Client: The target is pyridoxamine 5'-phosphate oxidase: MTTPSASSPSVARMVELVREESLRLLASVSMGRVGFTHQALPVIRPVNHLVTDNGDIVIRTHAGAALLTSASASEVVVYEADRIDEDTHTGWSVMVTGKASRVTDPQVLSRYHVELTPWVNRDMEYVVRIKAELVAGYRLTR

The starting design is a 66-residue minibinder: MNPDEPMTLAEAQAFLRKLQRAERGIERRQRRRPSARNEQQLYDIRRFIAAQQRLVRKAEREEAAS

Folding the sequences together gives this model.
């Protein structure tokens, strides 16, 4: 008489991650989505990002005028990235909220290795920094 | 406003309210003209709201404990 397995496979579990691991995971991917409001309307846009040594999120966007204007500098935005395996439904999700501002200092711009490909309208290209003020990271495990 | 100043609890709460207002707007649009784009936006905004609510509650607990 054999003993049955100890348990059935459990449902996926959500495990809260600490700030440092959350930002490391965010840095491990190159794309996410920025969310904010403009004139009371929601805007959610996929963008490329990188995470600085200080933990800030830097994005480059060609249609960023609505994201930041001189009148709305320092507005709070949300940034999210994830990697979920479709087959196992495991992985992680990280969300950051914090103040956003346009990066204009040429030395700072060059440090982010922004490779500008000429576009029809180059004045529409922005580099935006999002401070990682509040960070929520979760891992989905089996 | 100084972008390097830490976000205050009041600012975090205000952002949550902005997200909630945006959700209601998308819901109205979806009811009037259903679309896959509105459905995706509702999914995304609701995830943002849920996470922002958790962050705000955590910040509120930390402020009350200090």
């Amino acid at each position: 008489m054999t003993t049955p397995s100890a348990s059935s496979p459990s449902v996926a579990r959500m495990v809260e991650l600490v700030r440092e691991e959350s930002l490391r995971l965010l840095a491990s991917v190159s794309m996410g989505r920025v969310g904010f409001t403009h004139q009371a309307l929601p805007v959610i846009r996929p963008v490329n990002h990188l995470v600085t040594d200080n933990g800030d999120i830097v994005i480059r966007t060609h249609a960023g005028a609505a994201l930041l204007t001189s009148a709305s500098a320092s507005e709070v935005v949300v940034y999210e990235a994830d990697r979920i395996d479709e087959d196992t439904h495991t992985g992680w999700s990280v969300m950051v909220t914090g103040k956003a501002s346009r990066v204009t200092d040429p030395q700072v711009l060059s440090r982010y290795h922004v490779e500008l490909t000429p576009w029809v309208n180059r004045d529409m290209e922005y580099v935006v920094r999002i401070k990682a003020e509040l960070v929520a990271g979760y891992r989905l495990t089996r | 406003m100084n972008p390097d100043e830490p976000m205050t609890l009041a600012e975090a709460q205000a952002f949550l309210r902005k997200l909630q207002r945006a959700e209601r707007g998308i819901e109205r649009r979806q009811r009037r003209r259903p679309s896959a784009r509105n459905e995706q936006q509702l999914y995304d905004i609701r995830r943002f709201i849920a996470a922002q609510q958790r962050l705000v509650r955590k910040a509120e607990r930390e402020e009350a404990a200090s």

Which site are we looking at?

Consultant: Mostly a surface of target strands, including Gly35 to Thr37, Leu41 to Ile44, Glu75, Val76, Val78, Thr97, Lys99, Glu133 and Leu134, with Ala40 and Ser74 in loops. All structures and binding outcomes here are predictions from modelled complexes, not measurements. The starting binder cannot be placed reliably on the target. Each round edits the running best binder, and only improvements carry forward.

Client: Is binding lower or higher with aspartate in place of Ala22 and methionine in place of Arg54?

Consultant: Higher, by prediction, so both edits stay. The binder now has a credible position: Asp22, on the first helix, grazes the target's Thr37 and Ala40, while Met54, on the second, rests against the target's Tyr138. An uncharged methionine may suit that aromatic neighbour, but neither edit can be credited alone.

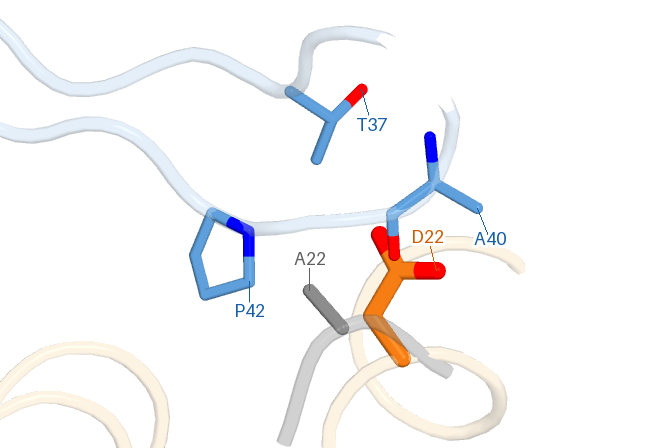
Aspartate in place of Ala22 near the target's Thr37, Ala40 and Pro42, with the old side chain gray, the new one orange and target residues blue. The close-ups each come from a single predicted structure, whose polar contacts are dashed; only those that persist from model to model count as bonds in the text.

Client: Is glycine in place of Glu5, with asparagine in place of Gln41, a neutral change?

Consultant: No, it is predicted to be beneficial, and both join the running best. Gly5, in the opening loop, keeps the backbone hydrogen bond to the target's Lys99, which needs no side chain. Asn41, on the second helix, meets the target's Pro42 as glutamine does. The binder's Pro3 leaves the target's Ser101. These contacts don't explain the gain.

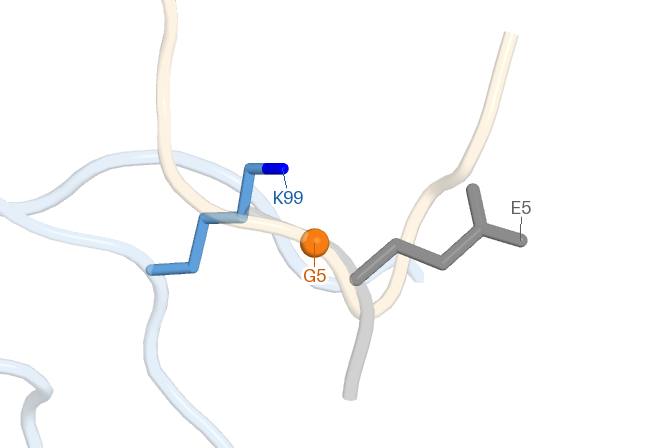
Glycine in place of Glu5, beside the target's Lys99.

Client: Should I prioritize methionine in place of Arg47 with tyrosine in place of Gln52?

Consultant: No, predicted binding falls. Both sit on the second helix. Met47 gives up arginine's faint contact with the target's Ile44. Tyr52 lies against the target's Val76, Val78 and Thr97 but lacks glutamine's hydrogen bond to Thr97, and the binder's Phe15 loses the target's Val78. The added ring may crowd that patch.

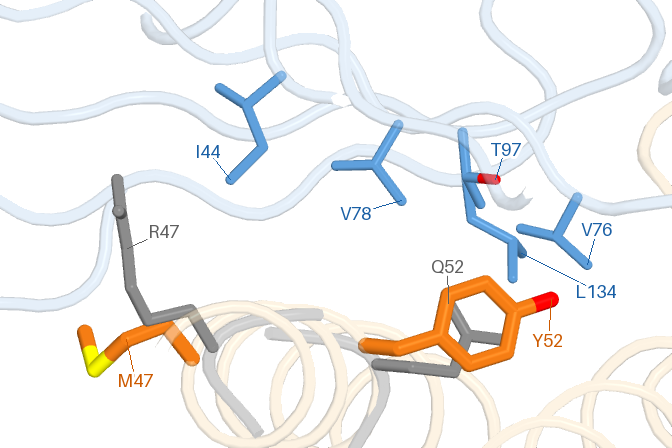
Tyrosine in place of Gln52 and methionine in place of Arg47, with the target's Ile44, Val76, Val78 and Thr97.

Client: Would swapping the running best for a variant with arginine in place of Gln40 and threonine in place of Asp44 improve our hit?

Consultant: Yes, a predicted improvement, so both are kept. On the second helix, position 40 makes no lasting target contact either way. Thr44, like aspartate, sits against the target's Pro42 and Ile44. An uncharged side chain with a methyl group plausibly suits these nonpolar partners better, though its share of the gain is unknown.

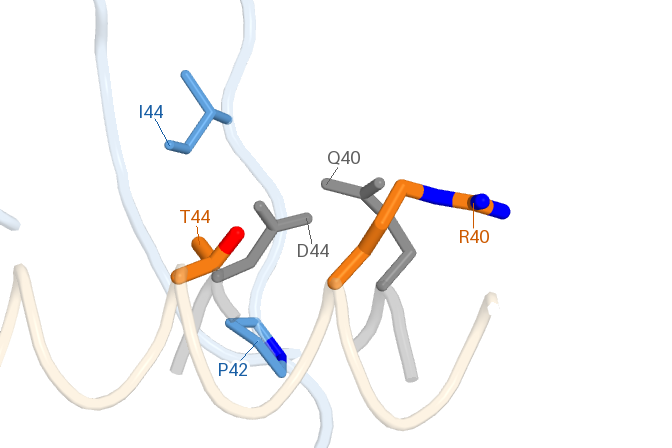
Threonine in place of Asp44 and arginine in place of Gln40, with the target's Pro42 and Ile44.

Client: Tell me plainly whether valine in place of Leu55 helps or harms binding.

Consultant: It harms predicted binding severely. Leu55 reaches from the second helix to the target's Thr97, Leu134, Val135 and Ala136; with valine, the binder has no dependable placement. Valine is shorter and branches next to the backbone, so it may both fall short and weaken the helix.

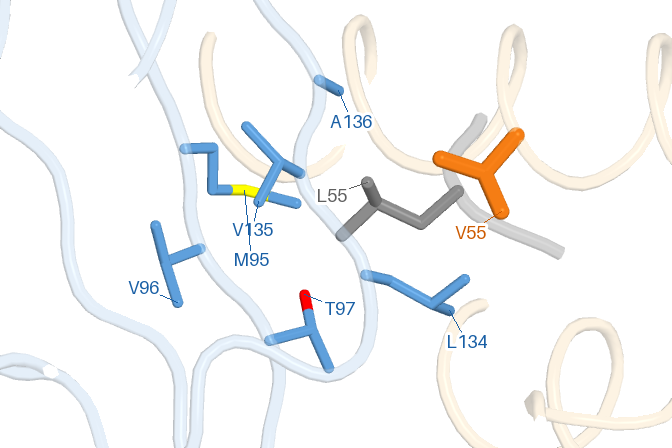
Valine in place of Leu55, near the target's Thr97, Leu134, Val135 and Ala136.

Client: Does phenylalanine in place of both Asp22 and Lys58 improve recognition of the target?

Consultant: No, predicted recognition worsens sharply. Asp22 touches the target's Ala40, and Lys58, on the second helix, its Ala136. With both rings, no convincing complex forms in the model. Their bulk may not fit, but either edit could be responsible.

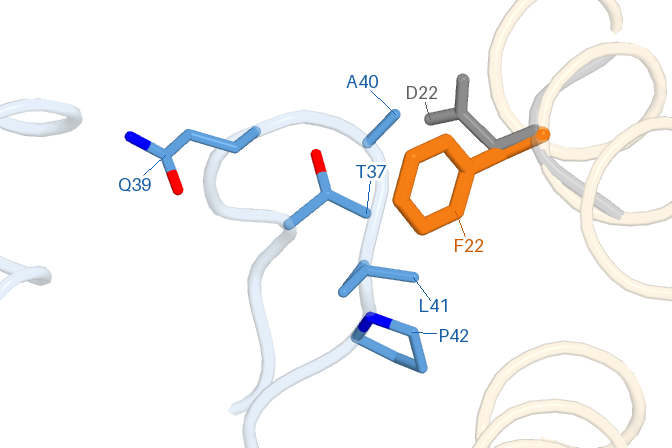
Phenylalanine in place of Asp22, laid onto the earlier design's pose near the target's Thr37, Ala40 and Pro42.

Client: Is binding lower or higher with valine in place of both Pro6 and Ala59?

Consultant: Lower, in the prediction. Loop residue Pro6 brushes the target's Lys99 and Glu133; valine brushes only Glu133. Position 59, on the second helix, still just reaches the target's Leu134. The binder's Phe15 gains the target's Thr97 as its Gln52 and Leu55 lose it, and its Met7 loses a backbone hydrogen bond to the target's Glu133. Proline's rigidity may help position the loop.

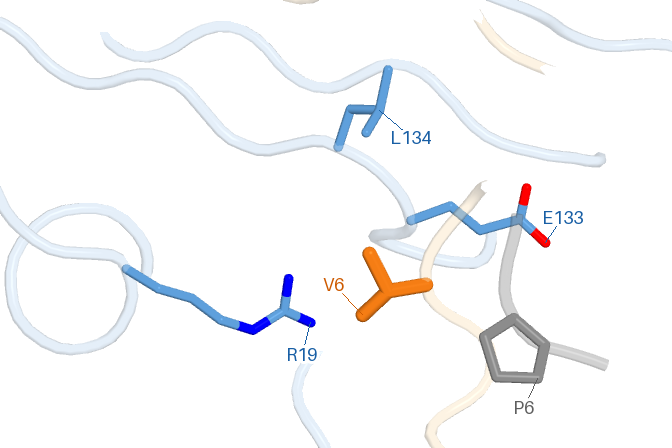
Valine in place of Pro6 near the target's Arg19, Glu133 and Leu134, with the old binder laid onto the new pose.

Client: Is leucine in place of Ile45 neutral for binding?

Consultant: No, it is predicted to be detrimental. Either side chain, on the second helix, contacts the target's Pro42, and the binder's Met7 and Phe15 even gain the target's Gly98 and Thr97, respectively. The contacts don't account for the drop; isoleucine's shape may simply fit better.

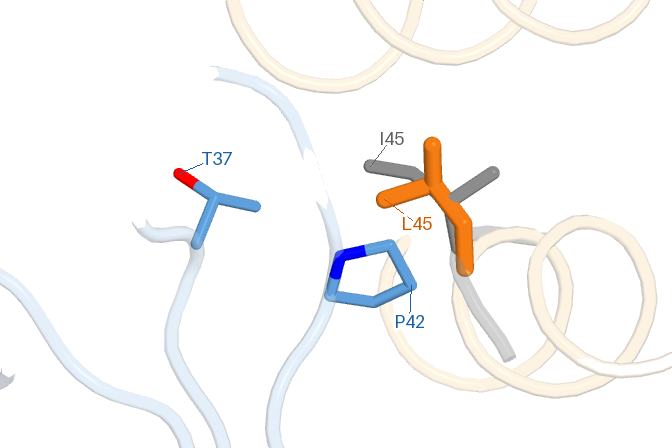
Leucine in place of Ile45, beside the target's Thr37 and Pro42.

Client: Should I prioritize aspartate in place of Gly5 with arginine in place of Pro6?

Consultant: No, expected binding falls. Both original loop residues skim the target's Lys99 and Glu133. Asp5 holds no contact, and Arg6 only skims Glu133, despite their opposite charges. The binder loses Met7's backbone bond to the target's Glu133 and Glu11's salt bridge to the target's Lys99, while Phe15 replaces Gln52 against the target's Thr97. A disturbed loop is a plausible cause.

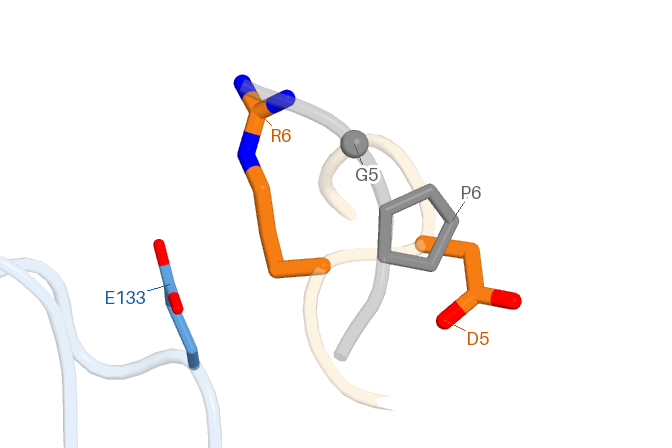
Aspartate in place of Gly5 and arginine in place of Pro6 near the target's Glu133, with the old binder laid onto the new pose.

Client: Would moving to methionine in place of Phe15 improve our hit?

Consultant: No, a large predicted setback. From the first helix, Phe15 covers the target's Val76 and Val78. Methionine is also nonpolar, yet the binder's position becomes uncertain, so hydrophobic character alone seems insufficient here.

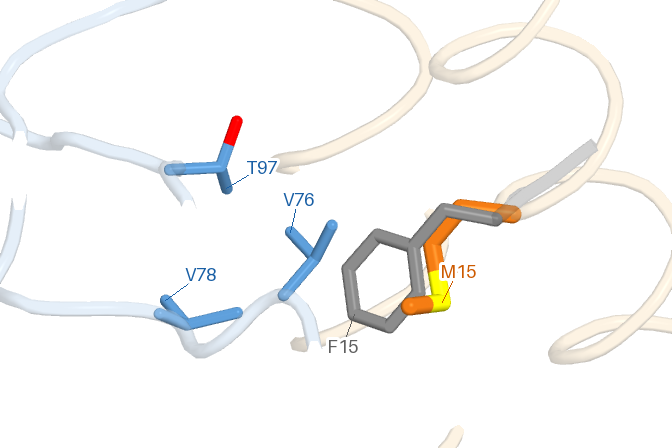
Methionine in place of Phe15, laid onto the earlier design's pose by the target's Val76, Val78 and Thr97.

Client: Plainly, does glutamate in place of Phe15 help or harm?

Consultant: It helps predicted binding greatly and enters the running best. Glu15 keeps the target's Val76, loses its Val78 and sits near its like-charged Glu75, which hardly explains a gain. Elsewhere, the binder's Met1, Phe48 and Met54 gain the target's Val76, Thr37 and Leu134, respectively. Its Met7 leaves the target's Leu134, and its Gln52 loses the target's Thr97, hydrogen bond included. The benefit may come from this wider resettling.

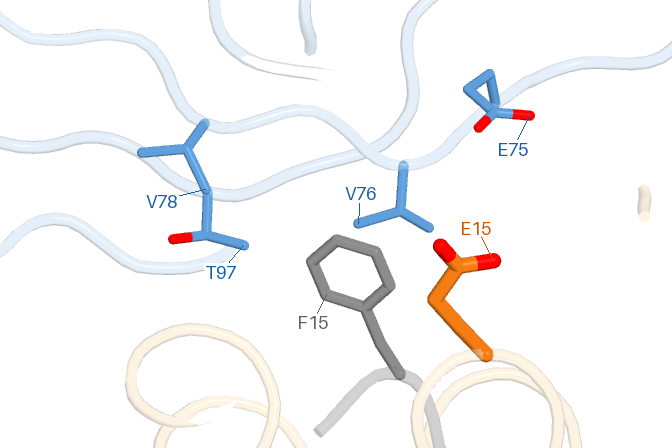
Glutamate in place of Phe15, with the target's Glu75, Val76, Val78 and Thr97.

Client: Does glutamine in place of Asp22 improve recognition?

Consultant: No, predicted recognition is essentially unaffected, so aspartate stays. Gln22 keeps the contact with the target's Ala40 and also leans on and hydrogen-bonds to its Thr37. The binder's Lys18 loses its own bond to that threonine, so the exchange may cancel out.

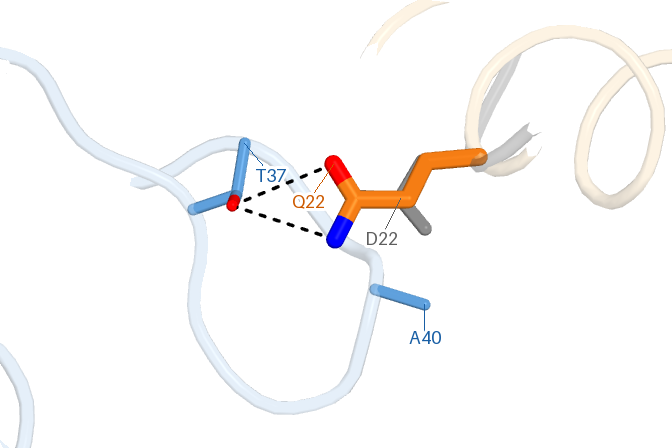
Glutamine in place of Asp22, beside the target's Thr37 and Ala40.

Client: Is binding lower or higher with alanine in place of Pro6 and valine in place of Ile45?

Consultant: Far lower, by prediction. Pro6 lightly meets the target's Lys99 and Glu133, and Ile45 its Pro42; the variant finds no reliable seat. A looser loop or reduced reach toward Pro42 could each contribute.

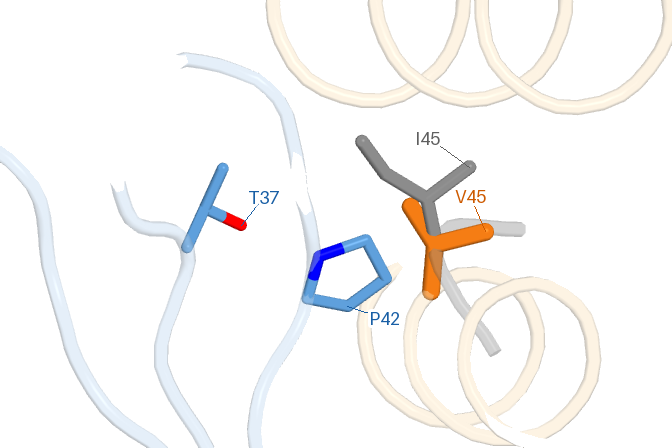
Valine in place of Ile45, near the target's Thr37 and Pro42.

Client: Is glutamate in place of Phe48 a neutral change?

Consultant: No, it is predicted to be highly detrimental. Phe48, on the second helix, nestles among the target's Gly35, Phe36, Thr37, Pro42 and Val78. With glutamate, the modelled docking is no longer trustworthy. Removing the ring and putting a charge into this largely nonpolar patch probably both cost.

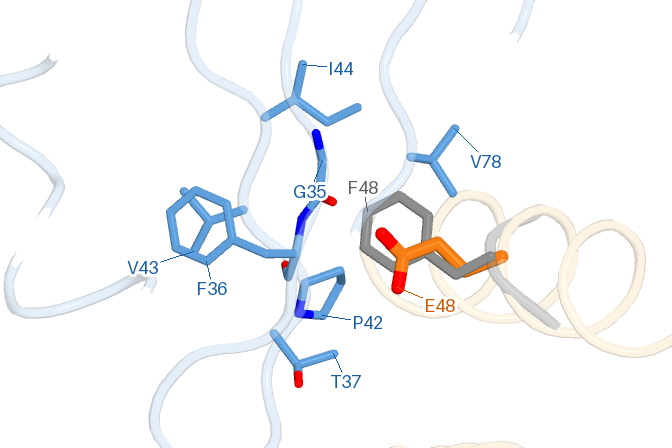
Glutamate in place of Phe48, laid onto the earlier design's pose among the target's Gly35, Phe36, Thr37, Pro42 and Val78.

Client: Should I prioritize alanine in place of Pro3 with methionine in place of Glu15?

Consultant: No, predicted binding falls steeply. Loop residue Pro3 grazes the target's Ser74, Lys99 and Ser101, and Glu15 touches its Val76. The variant cannot be placed with any certainty. Methionine at 15 also fares badly alone in an earlier round, making it a suspect, though alanine may contribute.

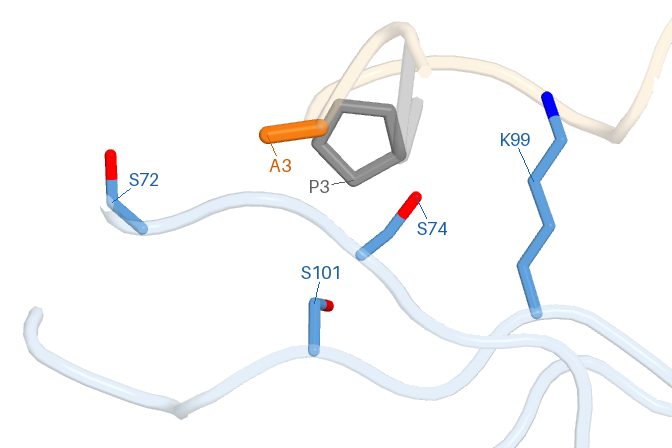
Alanine in place of Pro3, laid onto the earlier design's pose near the target's Ser74, Lys99 and Ser101.

Client: Would a variant with valine in place of Thr44 and lysine in place of Ile45 improve our hit?

Consultant: No, a major predicted setback, leaving the binder's placement unresolved. Both original residues rest on the target's Pro42, with Thr44 also meeting the target's Ile44. Lysine's charge seems ill suited to that surface, but valine's effect cannot be separated out.

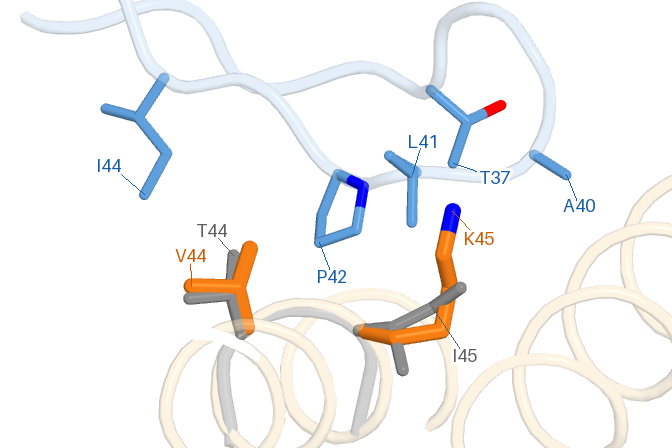
Valine in place of Thr44 and lysine in place of Ile45, laid onto the earlier design's pose by the target's Pro42 and Ile44.

Client: Tell me plainly whether methionine in place of Arg29 helps or harms.

Consultant: It harms predicted binding greatly, and no dependable complex emerges. Arg29, on the first helix, only brushes the target's Ala40 and Leu41. Such light contact doesn't explain so large a loss.

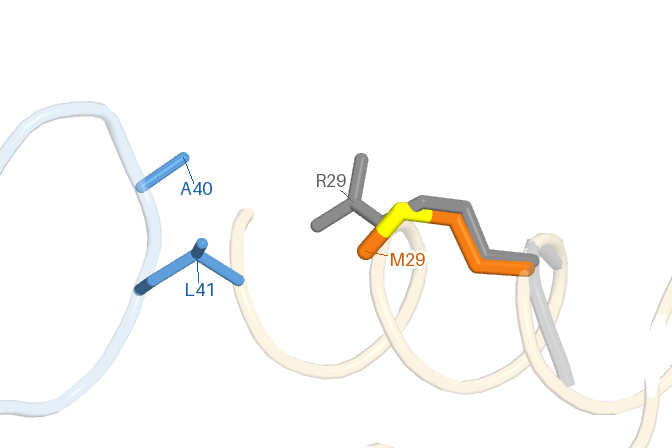
Methionine in place of Arg29, laid onto the earlier design's pose near the target's Ala40 and Leu41.

Client: Does asparagine in place of Asp22, with isoleucine in place of Leu55, improve recognition?

Consultant: No, predicted recognition is much worse. Asp22 meets the target's Ala40 and Leu55 now rests on its Glu133; the variant has no settled position. Since position 22 tolerates uncharged glutamine, suspicion leans toward isoleucine, which branches near the backbone as valine does. That remains an inference.

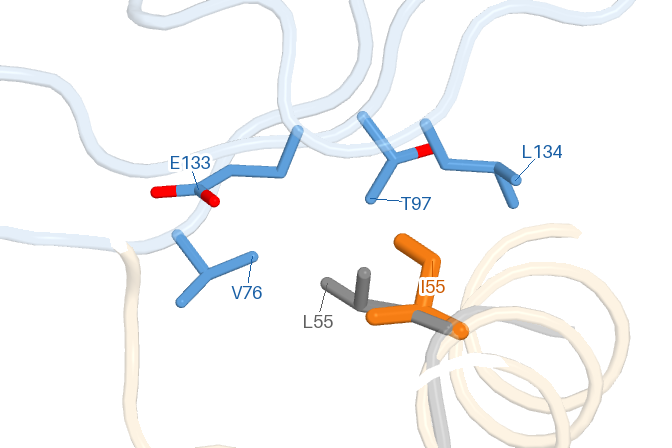
Isoleucine in place of Leu55, laid onto the earlier design's pose near the target's Thr97, Glu133 and Leu134.

Client: Is binding lower or higher with glutamine in place of both Met1 and Lys18?

Consultant: Much lower, as modelled, with the docking in doubt. Met1, at the loop's tip, lies against the target's Val76 and Lys99. Lys18, on the first helix, hydrogen-bonds to the target's Thr37 and forms a salt bridge with its Glu75. Glutamine offers neither methionine's nonpolar character nor lysine's charge, and either loss could matter.

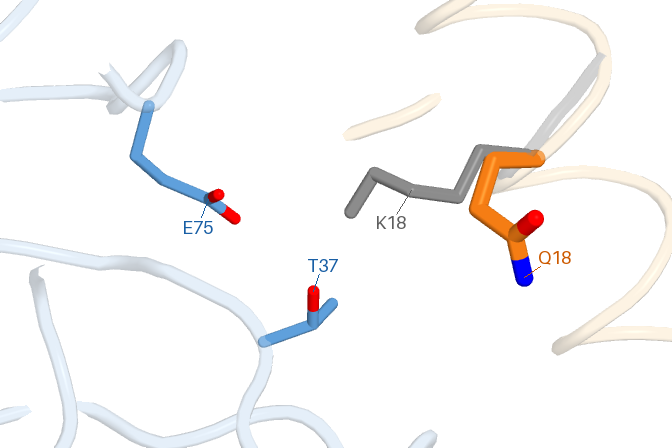
Glutamine in place of Lys18, laid onto the earlier design's pose by the target's Thr37 and Glu75.

Client: Which design is best overall?

Consultant: The one carrying Gly5, Glu15, Asp22, Arg40, Asn41, Thr44 and Met54. It is predicted to bind far better than the start, with a confidently modelled interface: MNPDGPMTLAEAQAELRKLQRDERGIERRQRRRPSARNERNLYTIRRFIAAQQMLVRKAEREEAAS

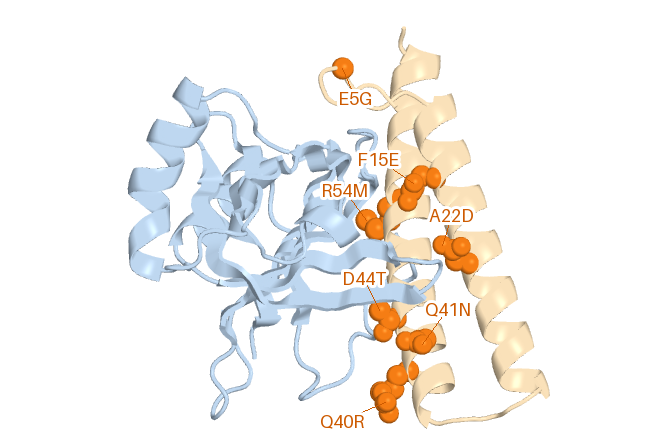
The whole final complex, with the target pale blue, the binder pale orange and side chains that differ from the start as orange spheres.

Client: What does this target want from a binder?

Consultant: The predictions favor an aromatic ring at binder position 48, over the target's Gly35 to Thr37, Pro42 and Val78. Around the target's Pro42, they favor the binder's Ile45, alongside uncharged Asn41 and Thr44. Near the target's Glu133 and Leu134, the binder's Leu55 appears important, with Met54 and Lys58 beside it.

On the first helix, they favor glutamate at 15, arginine at 29 and aspartate or glutamine at 22. The binder's Glu11 and Lys18 supply opposite charges for the target's Lys99 and Glu75. The best design's opening loop retains Met1 and Pro6, and makes backbone hydrogen bonds from Asn2 and Gly5 to the target's Lys99 and from Met7 to its Glu133.

The predictions argue against glutamate at binder position 48, methionine at 15 or 29, leucine at 45 and valine at 55. On evidence from paired edits only, they also discourage replacing Pro6 or Lys18, isoleucine at 55, and added aromatic bulk at 22, 52 or 58.